Client: A proline on a short helix sits at the heart of the site on my target, a chemotaxis protein from Bradyrhizobium.

The target sequence is: MMSKFFVAGTFALASMPAVIAQQQYGNAIEARAMLERVVAGIEADPGETISQINKGDPKFSDRDLYPTCAGPDGKMVANPNPARLGIVQKDSKDASGKPYGEELARAQEGVVTEVSFLSPRPGADKTPVQKTAFVTKISGYICLVGYAP

My starting minibinder is: SNIPENETEEERRERIRKVVKKIRELYEKAKKAESREEIKSYLEEMMEIIERDIDDEEILNVVYKWGGQPEYWDEKSLLNFMKALVEAVEKLLE

The two are predicted to dock like this:
């Protein structure tokens, strides 16, 4: 009786691009957590928090997630995009012309709401995507962190 | 990138000084421009010069993250970005 079975073939498991893609963008939970870090920072030291946001400190820069804030005078003081600093936040319109800045201006102290608008992600892809931002007011600052599903 | 492989420190500084001169001129033209489209065109030229002749990772990252979006910016935002890029490149000489 002859037994001649070769164990042939190694099944190599390659990393799947889908696993990497699911980690590529920030989600709602991560965006909300980043907003909580902004709130804590503004409560403790507004000037340092603004500086950290503007220079892209890892507390406030995570993949496509970043915060922005307007100061009590309604002008943006915190934004990693330097093009936006000094712009009146209330006047913000998205790529479709939606005047979402007026919605941001309704923020109330200590109350988190959601505002949606079209915006490109940071990086090479210029296509606007539908973002939802968590928005709050803290010590007269209106701050938000957006994510795209 | 057009940066020479065996560049001396003085050659590096001269390269950066030449970039500063060019991008300052573009910014001054943009401040006098008559249309948003002219300002955008000057900004696009500025970013091309920076991407070609500057190797600073922080500056290139700002261009990479935000420089693709000018189609949606008003004139004030375009000028703000140009000013920020000029200042960032100038800082390399400090």
């Amino acid at each position: 009786m002859m037994s001649k079975f070769f164990v042939a073939g190694t099944f190599a498991l390659a990393s799947m691009p889908a696993v990497i893609a699911q980690q590529q963008y920030g989600n709602a939970i991560e965006a909300r957590a980043m907003l909580e870090r902004v709130v804590a920072g503004i409560e403790a030291d507004p000037g340092e928090t603004i500086s950290q946001i503007n220079k892209g400190d890892p507390k406030f820069s995570d993949r496509d997630l970043y915060p922005t804030c307007a100061g009590p005078d309604g002008k943006m003081v915190a934004n990693p995009n330097p093009a936006r600093l000094g712009i009146v936040q209330k006047d913000s319109k998205d790529a479709s012309g939606k005047p979402y800045g007026e919605e941001l201006a309704r923020a109330q102290e200590g109350v988190v709401t959601e505002v949606s608008f079209l915006s490109p992600r940071p990086g090479a892809d210029k296509t606007p995507v539908q973002k939802t931002a968590f928005v709050t007011k803290i010590s007269g600052y209106i701050c938000l962190v957006g994510y795209a599903p | 990138s057009n940066i020479p492989e065996n560049e001396t420190e003085e050659e590096r500084r001269e390269r950066i000084r030449k970039v500063v001169k060019k991008i300052r001129e573009l910014y001054e033209k943009a401040k006098k421009a008559e249309s948003r489209e002219e300002i955008k065109s000057y900004l696009e030229e500025m970013m091309e010069i920076i991407e070609r002749d500057i190797d600073d990772e922080e500056i290139l990252n700002v261009v990479y993250k935000w420089g693709g979006q000018p189609e949606y910016w008003d004139e004030k935002s375009l000028l703000n970005f140009m000013k920020a890029l000029v200042e960032a490149v100038e800082k390399l000489l400090e």

How do they meet?

Consultant: Every structure and outcome here is a prediction, with no affinity measurement behind it. That proline is the target's Pro82. The binder's third and fourth helices cover it and its neighbor Ala83, and the third also meets the target loop from Pro120 to Pro128.

Client: The first design is E45Q+W73F+S77M. In the binder, Glu45 has no steady contact, Trp73 rests on the target's Ala83, and Ser77 touches Ala83 and hydrogen-bonds to Arg84. I'm worried this might wreck binding. Should I be?

Consultant: Yes, binding is predicted to worsen sharply, and no reliable bound arrangement emerges. Methionine is a poor hydrogen-bond partner for Arg84, and phenylalanine is smaller than tryptophan. Either could matter, but the mutations come together.

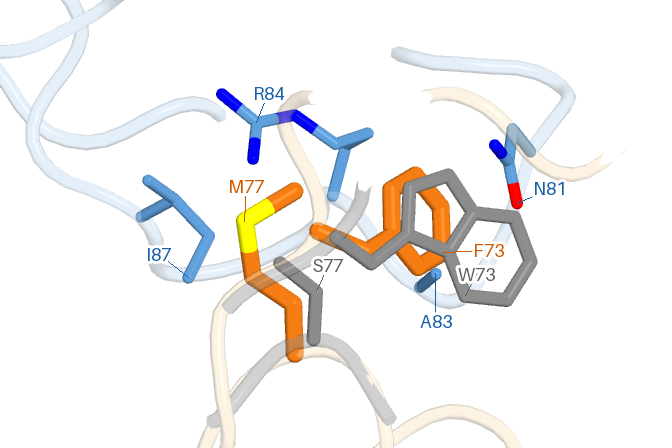
S77M and W73F overlaid on the earlier pose near the target's Ala83 and Arg84, with old side chains gray, new ones orange and target residues blue. The close-ups each come from a single predicted structure, whose polar contacts are dashed; the discussion ignores those that don't recur across predictions.

Client: Next is Y64F+G68P+S77A. The binder's Tyr64 lies against the target's Gly123 and Ala124, Gly68 grazes Lys126, and Ser77 bonds to Arg84. Is binding lower or higher afterward?

Consultant: Much lower, by prediction. Phe64 keeps its packing and gains a backbone hydrogen bond to Lys126, which Pro68 only brushes. Ala77 loses the Arg84 bond and just skims Ala83 and Ile87. That loss, or a proline straining helix 3, could be responsible.

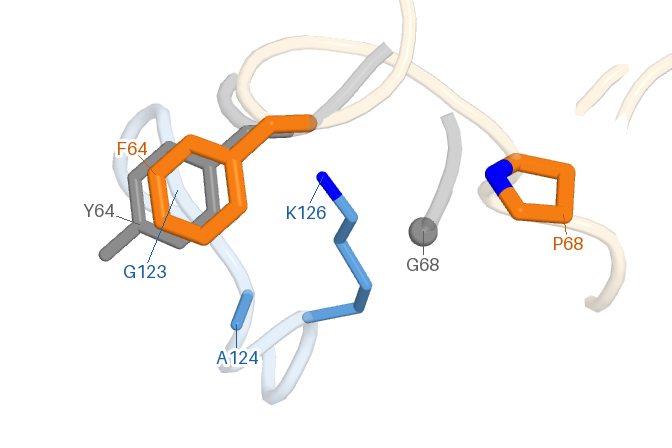
Y64F and G68P beside the target's Gly123, Ala124 and Lys126.

Client: In K18R+K65R+S77E, the binder's Lys18 has no lasting contact, Lys65 leans on the target's Pro122 and bonds backbone to backbone with Gly123, and Ser77 again changes beside Arg84. Does this improve on the start?

Consultant: Yes, predicted binding improves, and this becomes the current lead. Arg18 stays out of contact and Arg65 keeps the lysine's interactions. Glu77 forms a salt bridge with Arg84 and packs against Ala83 and Ile87. The binder's Gln69 and Tyr72 also gain hydrogen bonds to the target backbone, at Arg121 and Lys126 respectively. The charge pairing is a plausible cause, though no mutation is isolated.

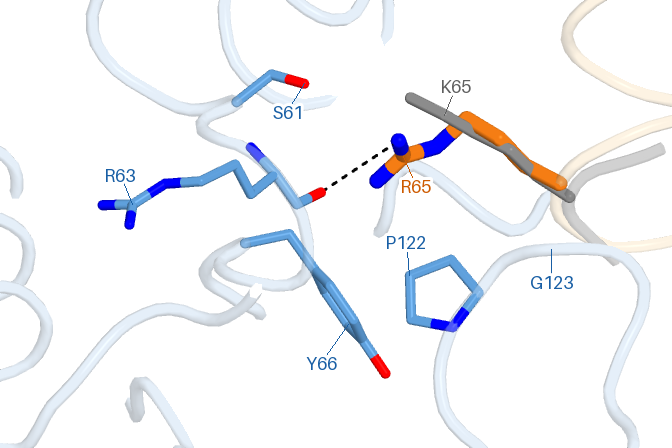
K65R with the target's Arg63, Pro122 and Gly123.

Client: The binder's Asn80 sits on the target's Ala83 and hydrogen-bonds to the backbone of Ala83 and Leu85. What is the expected affinity change for N80V?

Consultant: A large decrease, with no dependable docking. Valine has no amide to satisfy those backbone groups, which probably removes an anchor.

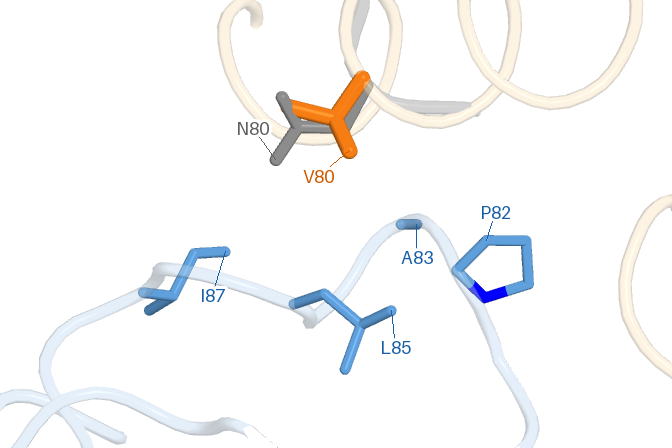
N80V overlaid on the earlier pose near the target's Ala83 and Leu85.

Client: Should E58R+V62A+R65L worry me? The binder's Glu58 makes no steady contact, Val62 touches the target's Pro82, and Arg65 meets Pro122 and Gly123.

Consultant: Yes, binding is predicted to weaken. Arg58 finds no partner, and Leu65 preserves both the Pro122 packing and the backbone bond. Ala62 no longer reaches Pro82, which is the most visible loss, though the other mutations may contribute.

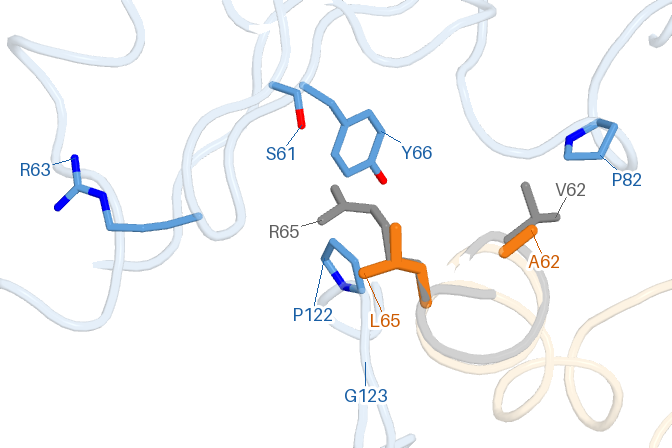
R65L and V62A near the target's Pro82, Pro122 and Gly123.

Client: The binder's Trp66 nestles among the target's Tyr66, Pro80, Asn81 and Pro122, and hydrogen-bonds to the Pro80 backbone. Is binding lower or higher after W66Y?

Consultant: Far lower in the model. The new tyrosine still touches Pro80, Asn81 and Pro122, but loses the hydrogen bond and the contact with the target's Tyr66. The binder's Tyr72 also slips off Pro120. This spot seems to need the indole's breadth and its well-placed NH.

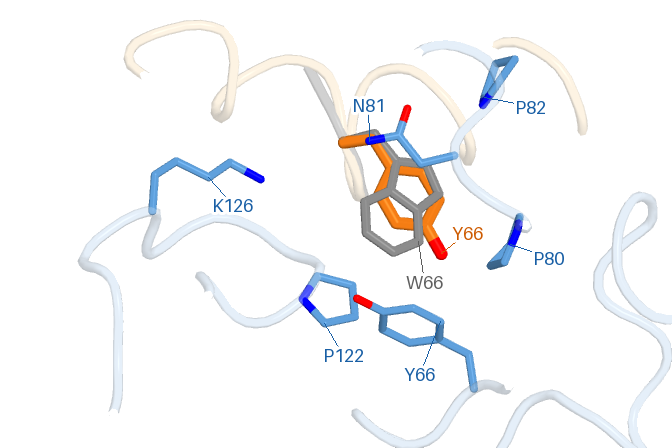
W66Y among the target's Tyr66, Pro80, Asn81 and Pro122.

Client: E58Y replaces the binder's Glu58, which has no regular target partner. Does it improve on the current lead?

Consultant: No, predicted binding is on a par, so the lead stays. Tyr58 reaches the target's Lys55, but that peripheral contact apparently adds little.

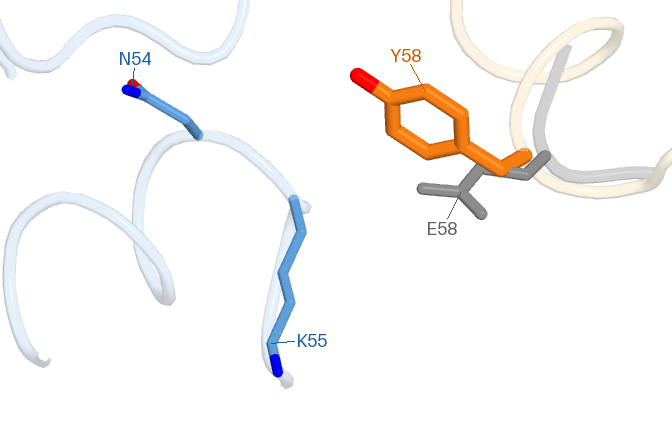
E58Y near the target's Asn54 and Lys55.

Client: The binder's Glu77 pairs with the target's Arg84 and touches Ala83 and Ile87. What affinity change is expected for E77R?

Consultant: A steep decrease, and the binder finds no convincing position. The mutation removes the salt bridge and puts a positive charge by Arg84, so repulsion is likely.

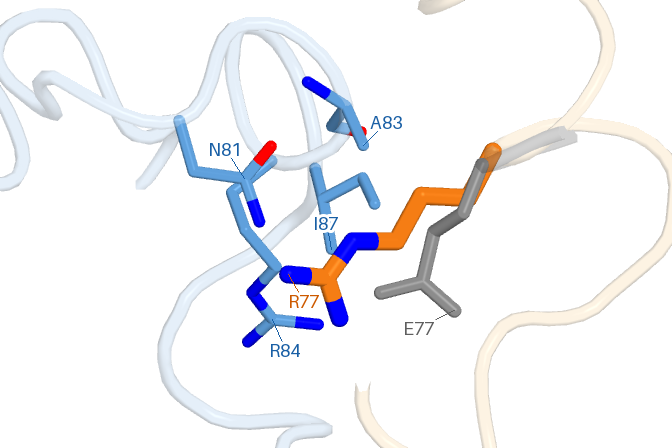
E77R overlaid on the earlier pose near the target's Ala83, Arg84 and Ile87.

Client: Now R65Q+Q69D+N80S. The binder's Arg65 meets the target's Pro122 and Gly123, Gln69 lies on Pro120 and bonds to the Arg121 backbone, and Asn80 holds the backbone of Ala83 and Leu85. Might this wreck binding?

Consultant: Yes, predicted binding falls heavily, and the bound arrangement is uncertain. Aspartate and serine are shorter than the amides they replace and may miss their backbone partners, but I can't apportion the loss.

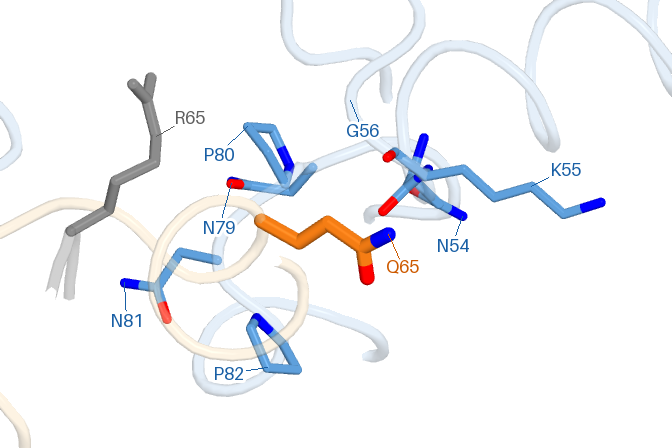
R65Q overlaid on the earlier pose, with the target's Lys55, Pro80, Asn81 and Pro82.

Client: For V62M+Y64V+N80F, the binder's Val62 starts on the target's Pro82, Tyr64 on Gly123, and Asn80 bonded to Ala83 and Leu85. Lower or higher?

Consultant: Computed binding is much lower. Met62 still meets Pro82, while Val64 hardly reaches Gly123 and Ala124. Phe80 touches Ala83 without the hydrogen bonds. That echoes N80V, although the other mutations may share the blame.

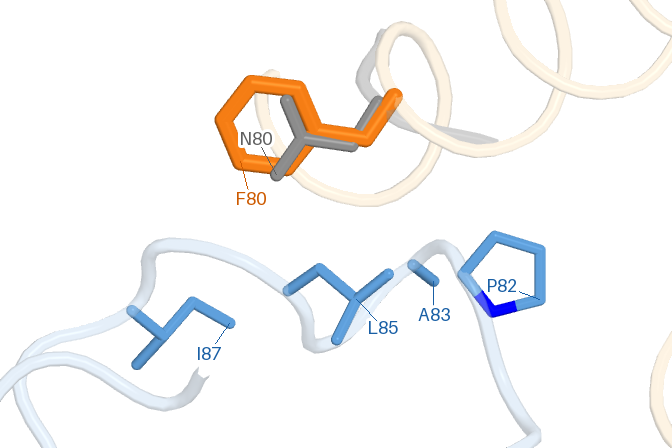
N80F beside the target's Ala83 and Leu85.

Client: Y64F alone takes the hydroxyl from the binder's ring lying on the target's Gly123. Is that an improvement over the current lead?

Consultant: No, modelled binding is about level, and Tyr64 stays. Phenylalanine packs against Gly123 too, so the hydroxyl looks dispensable. This also points toward G68P or S77A as the cause of the earlier drop.

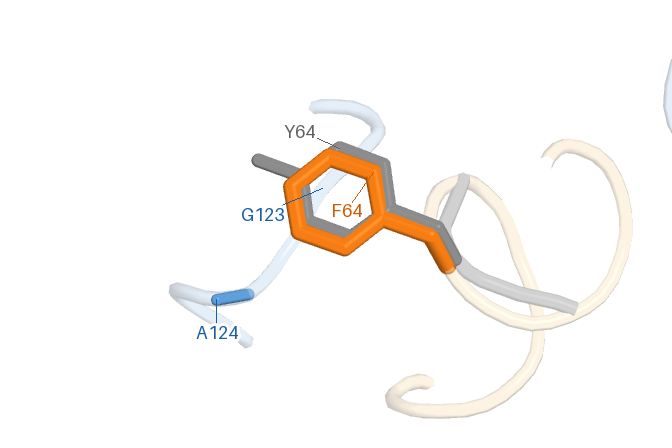
Y64F beside the target's Gly123 and Ala124.

Client: E77I changes the binder's glutamate that bridges to the target's Arg84 and rests on Ala83 and Ile87. What affinity change should I expect?

Consultant: A large predicted decrease, with no trustworthy pose. Isoleucine might suit the nonpolar neighbors, but offers Arg84 nothing. Since even an uncharged replacement fares badly, a polar partner for that arginine seems important.

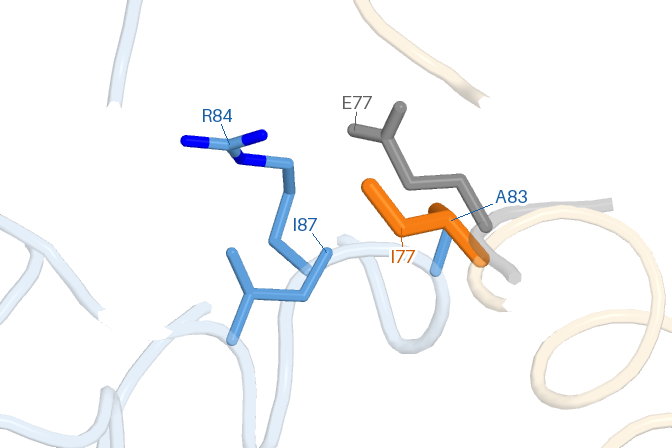
E77I overlaid on the earlier pose near the target's Ala83, Arg84 and Ile87.

Client: The binder's Ala84 sits against the target's Pro82. Should I be worried about A84Q?

Consultant: Yes, binding is predicted to worsen greatly. Gln84 still touches Pro82, so the contacts don't explain it. Perhaps a long polar side chain fits poorly where a methyl group sufficed.

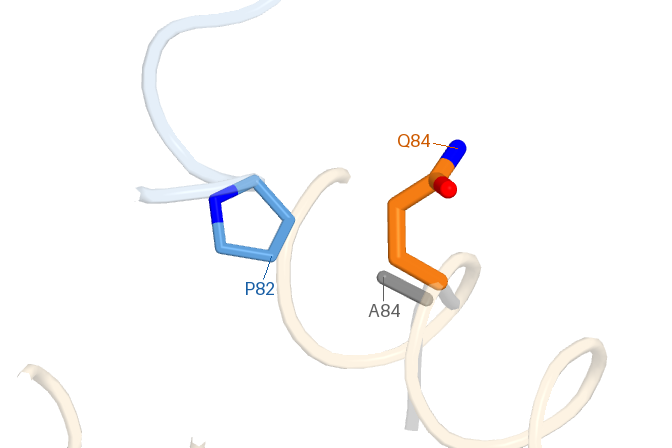
A84Q against the target's Pro82.

Client: Then there is R65K+Q69N+A84V. The binder's Arg65 contacts the target's Pro122 and Gly123, Gln69 contacts Pro120 and Arg121, and Ala84 contacts Pro82. Is binding lower or higher?

Consultant: Far lower by prediction, without a well-defined complex. Lys65 already made those contacts in the starting design, so I suspect the shorter Asn69 or the bulkier Val84, though neither is tested alone.

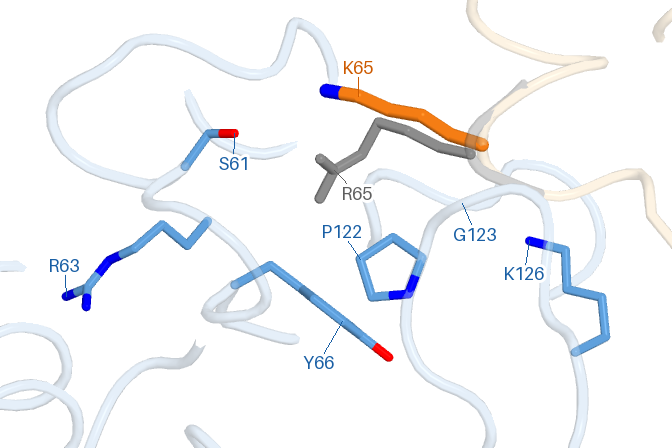
R65K near the target's Arg63, Pro122 and Gly123.

Client: V62W puts tryptophan where the binder's Val62 touches the target's Pro82. Does it bind better than the current lead?

Consultant: No, predicted binding declines. Trp62 still rests on Pro82 but gains no further partner. The reason is unclear from the contacts; the large ring may fit less comfortably.

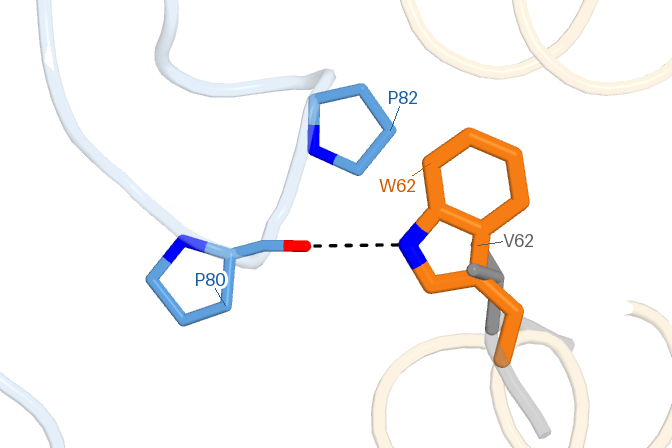
V62W near the target's Pro80 and Pro82.

Client: In E45Q+Y64S+Q69S, the binder's Glu45 has no stable contact, Tyr64 covers the target's Gly123, and Gln69 meets Pro120 and the Arg121 backbone. What is the expected affinity change?

Consultant: A large decrease. Gln45 stays out of contact. Ser64 only grazes Gly123 and Ala124, Ser69 loses the Arg121 bond and merely brushes Pro120 and Lys126, and the binder's Tyr72 leaves Pro120. Together, the serines seem too small to hold this loop.

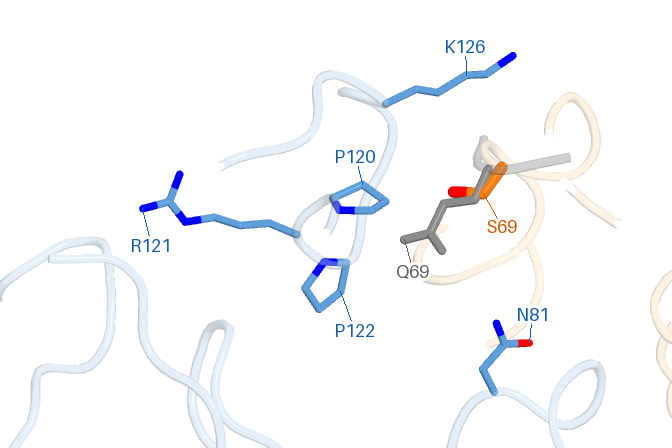
Q69S near the target's Pro120, Arg121 and Lys126.

Client: The binder's Pro70, in helix 3, makes no steady target contact. I'm worried P70A might wreck binding. Should I be?

Consultant: No, it is predicted to enhance binding, and this becomes the current lead. Ala70 has no steady contact either, but the binder's neighboring Glu71 gains a salt bridge to the target's Lys126. Alanine may let the helix settle so that the glutamate can reach.

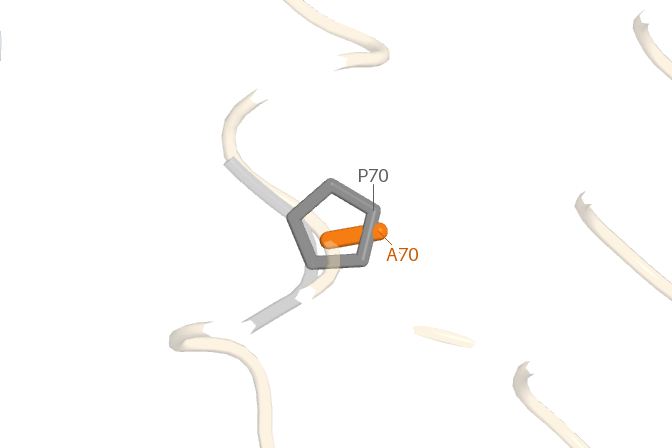
P70A, with no target residue close enough to be drawn.

Client: Which design is best overall?

Consultant: That one, carrying K18R+K65R+P70A+S77E. It is predicted to bind far better than the start, with a confidently modelled interface in which the binder's Arg65 also hydrogen-bonds to the backbone of the target's Arg63.

Its sequence is: SNIPENETEEERRERIRRVVKKIRELYEKAKKAESREEIKSYLEEMMEIIERDIDDEEILNVVYRWGGQAEYWDEKELLNFMKALVEAVEKLLE

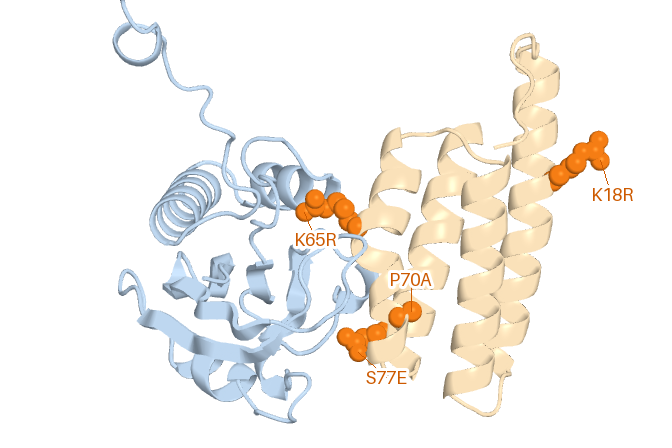
The whole final complex, with the target pale blue, the binder pale orange and side chains that differ from the start as orange spheres.

Client: So what does this target want from a binder?

Consultant: The predictions favor tryptophan at binder position 66, reaching the target's Pro80 backbone, asparagine at 80 for the backbone of Ala83 and Leu85, and glutamate at 77 opposite Arg84. Around the target's Pro82 they favor compact nonpolar residues, Val62 and Ala84, with the binder's Trp73 and Phe81 covering Ala83.

Along the target's Pro120 loop, they favor tyrosine or phenylalanine at binder position 64, and alanine over proline at 70, with Glu71 pairing with Lys126. The binder's Arg65, Gln69 and Tyr72 add packing and bonds to the target backbone, though none is tested alone.

They disfavor a smaller ring at 66, a positive or nonpolar residue at 77, a nonpolar one at 80, and extra bulk at 62 or 84. Shortening 64 or 69 also looks risky, although that evidence comes only from combined mutations.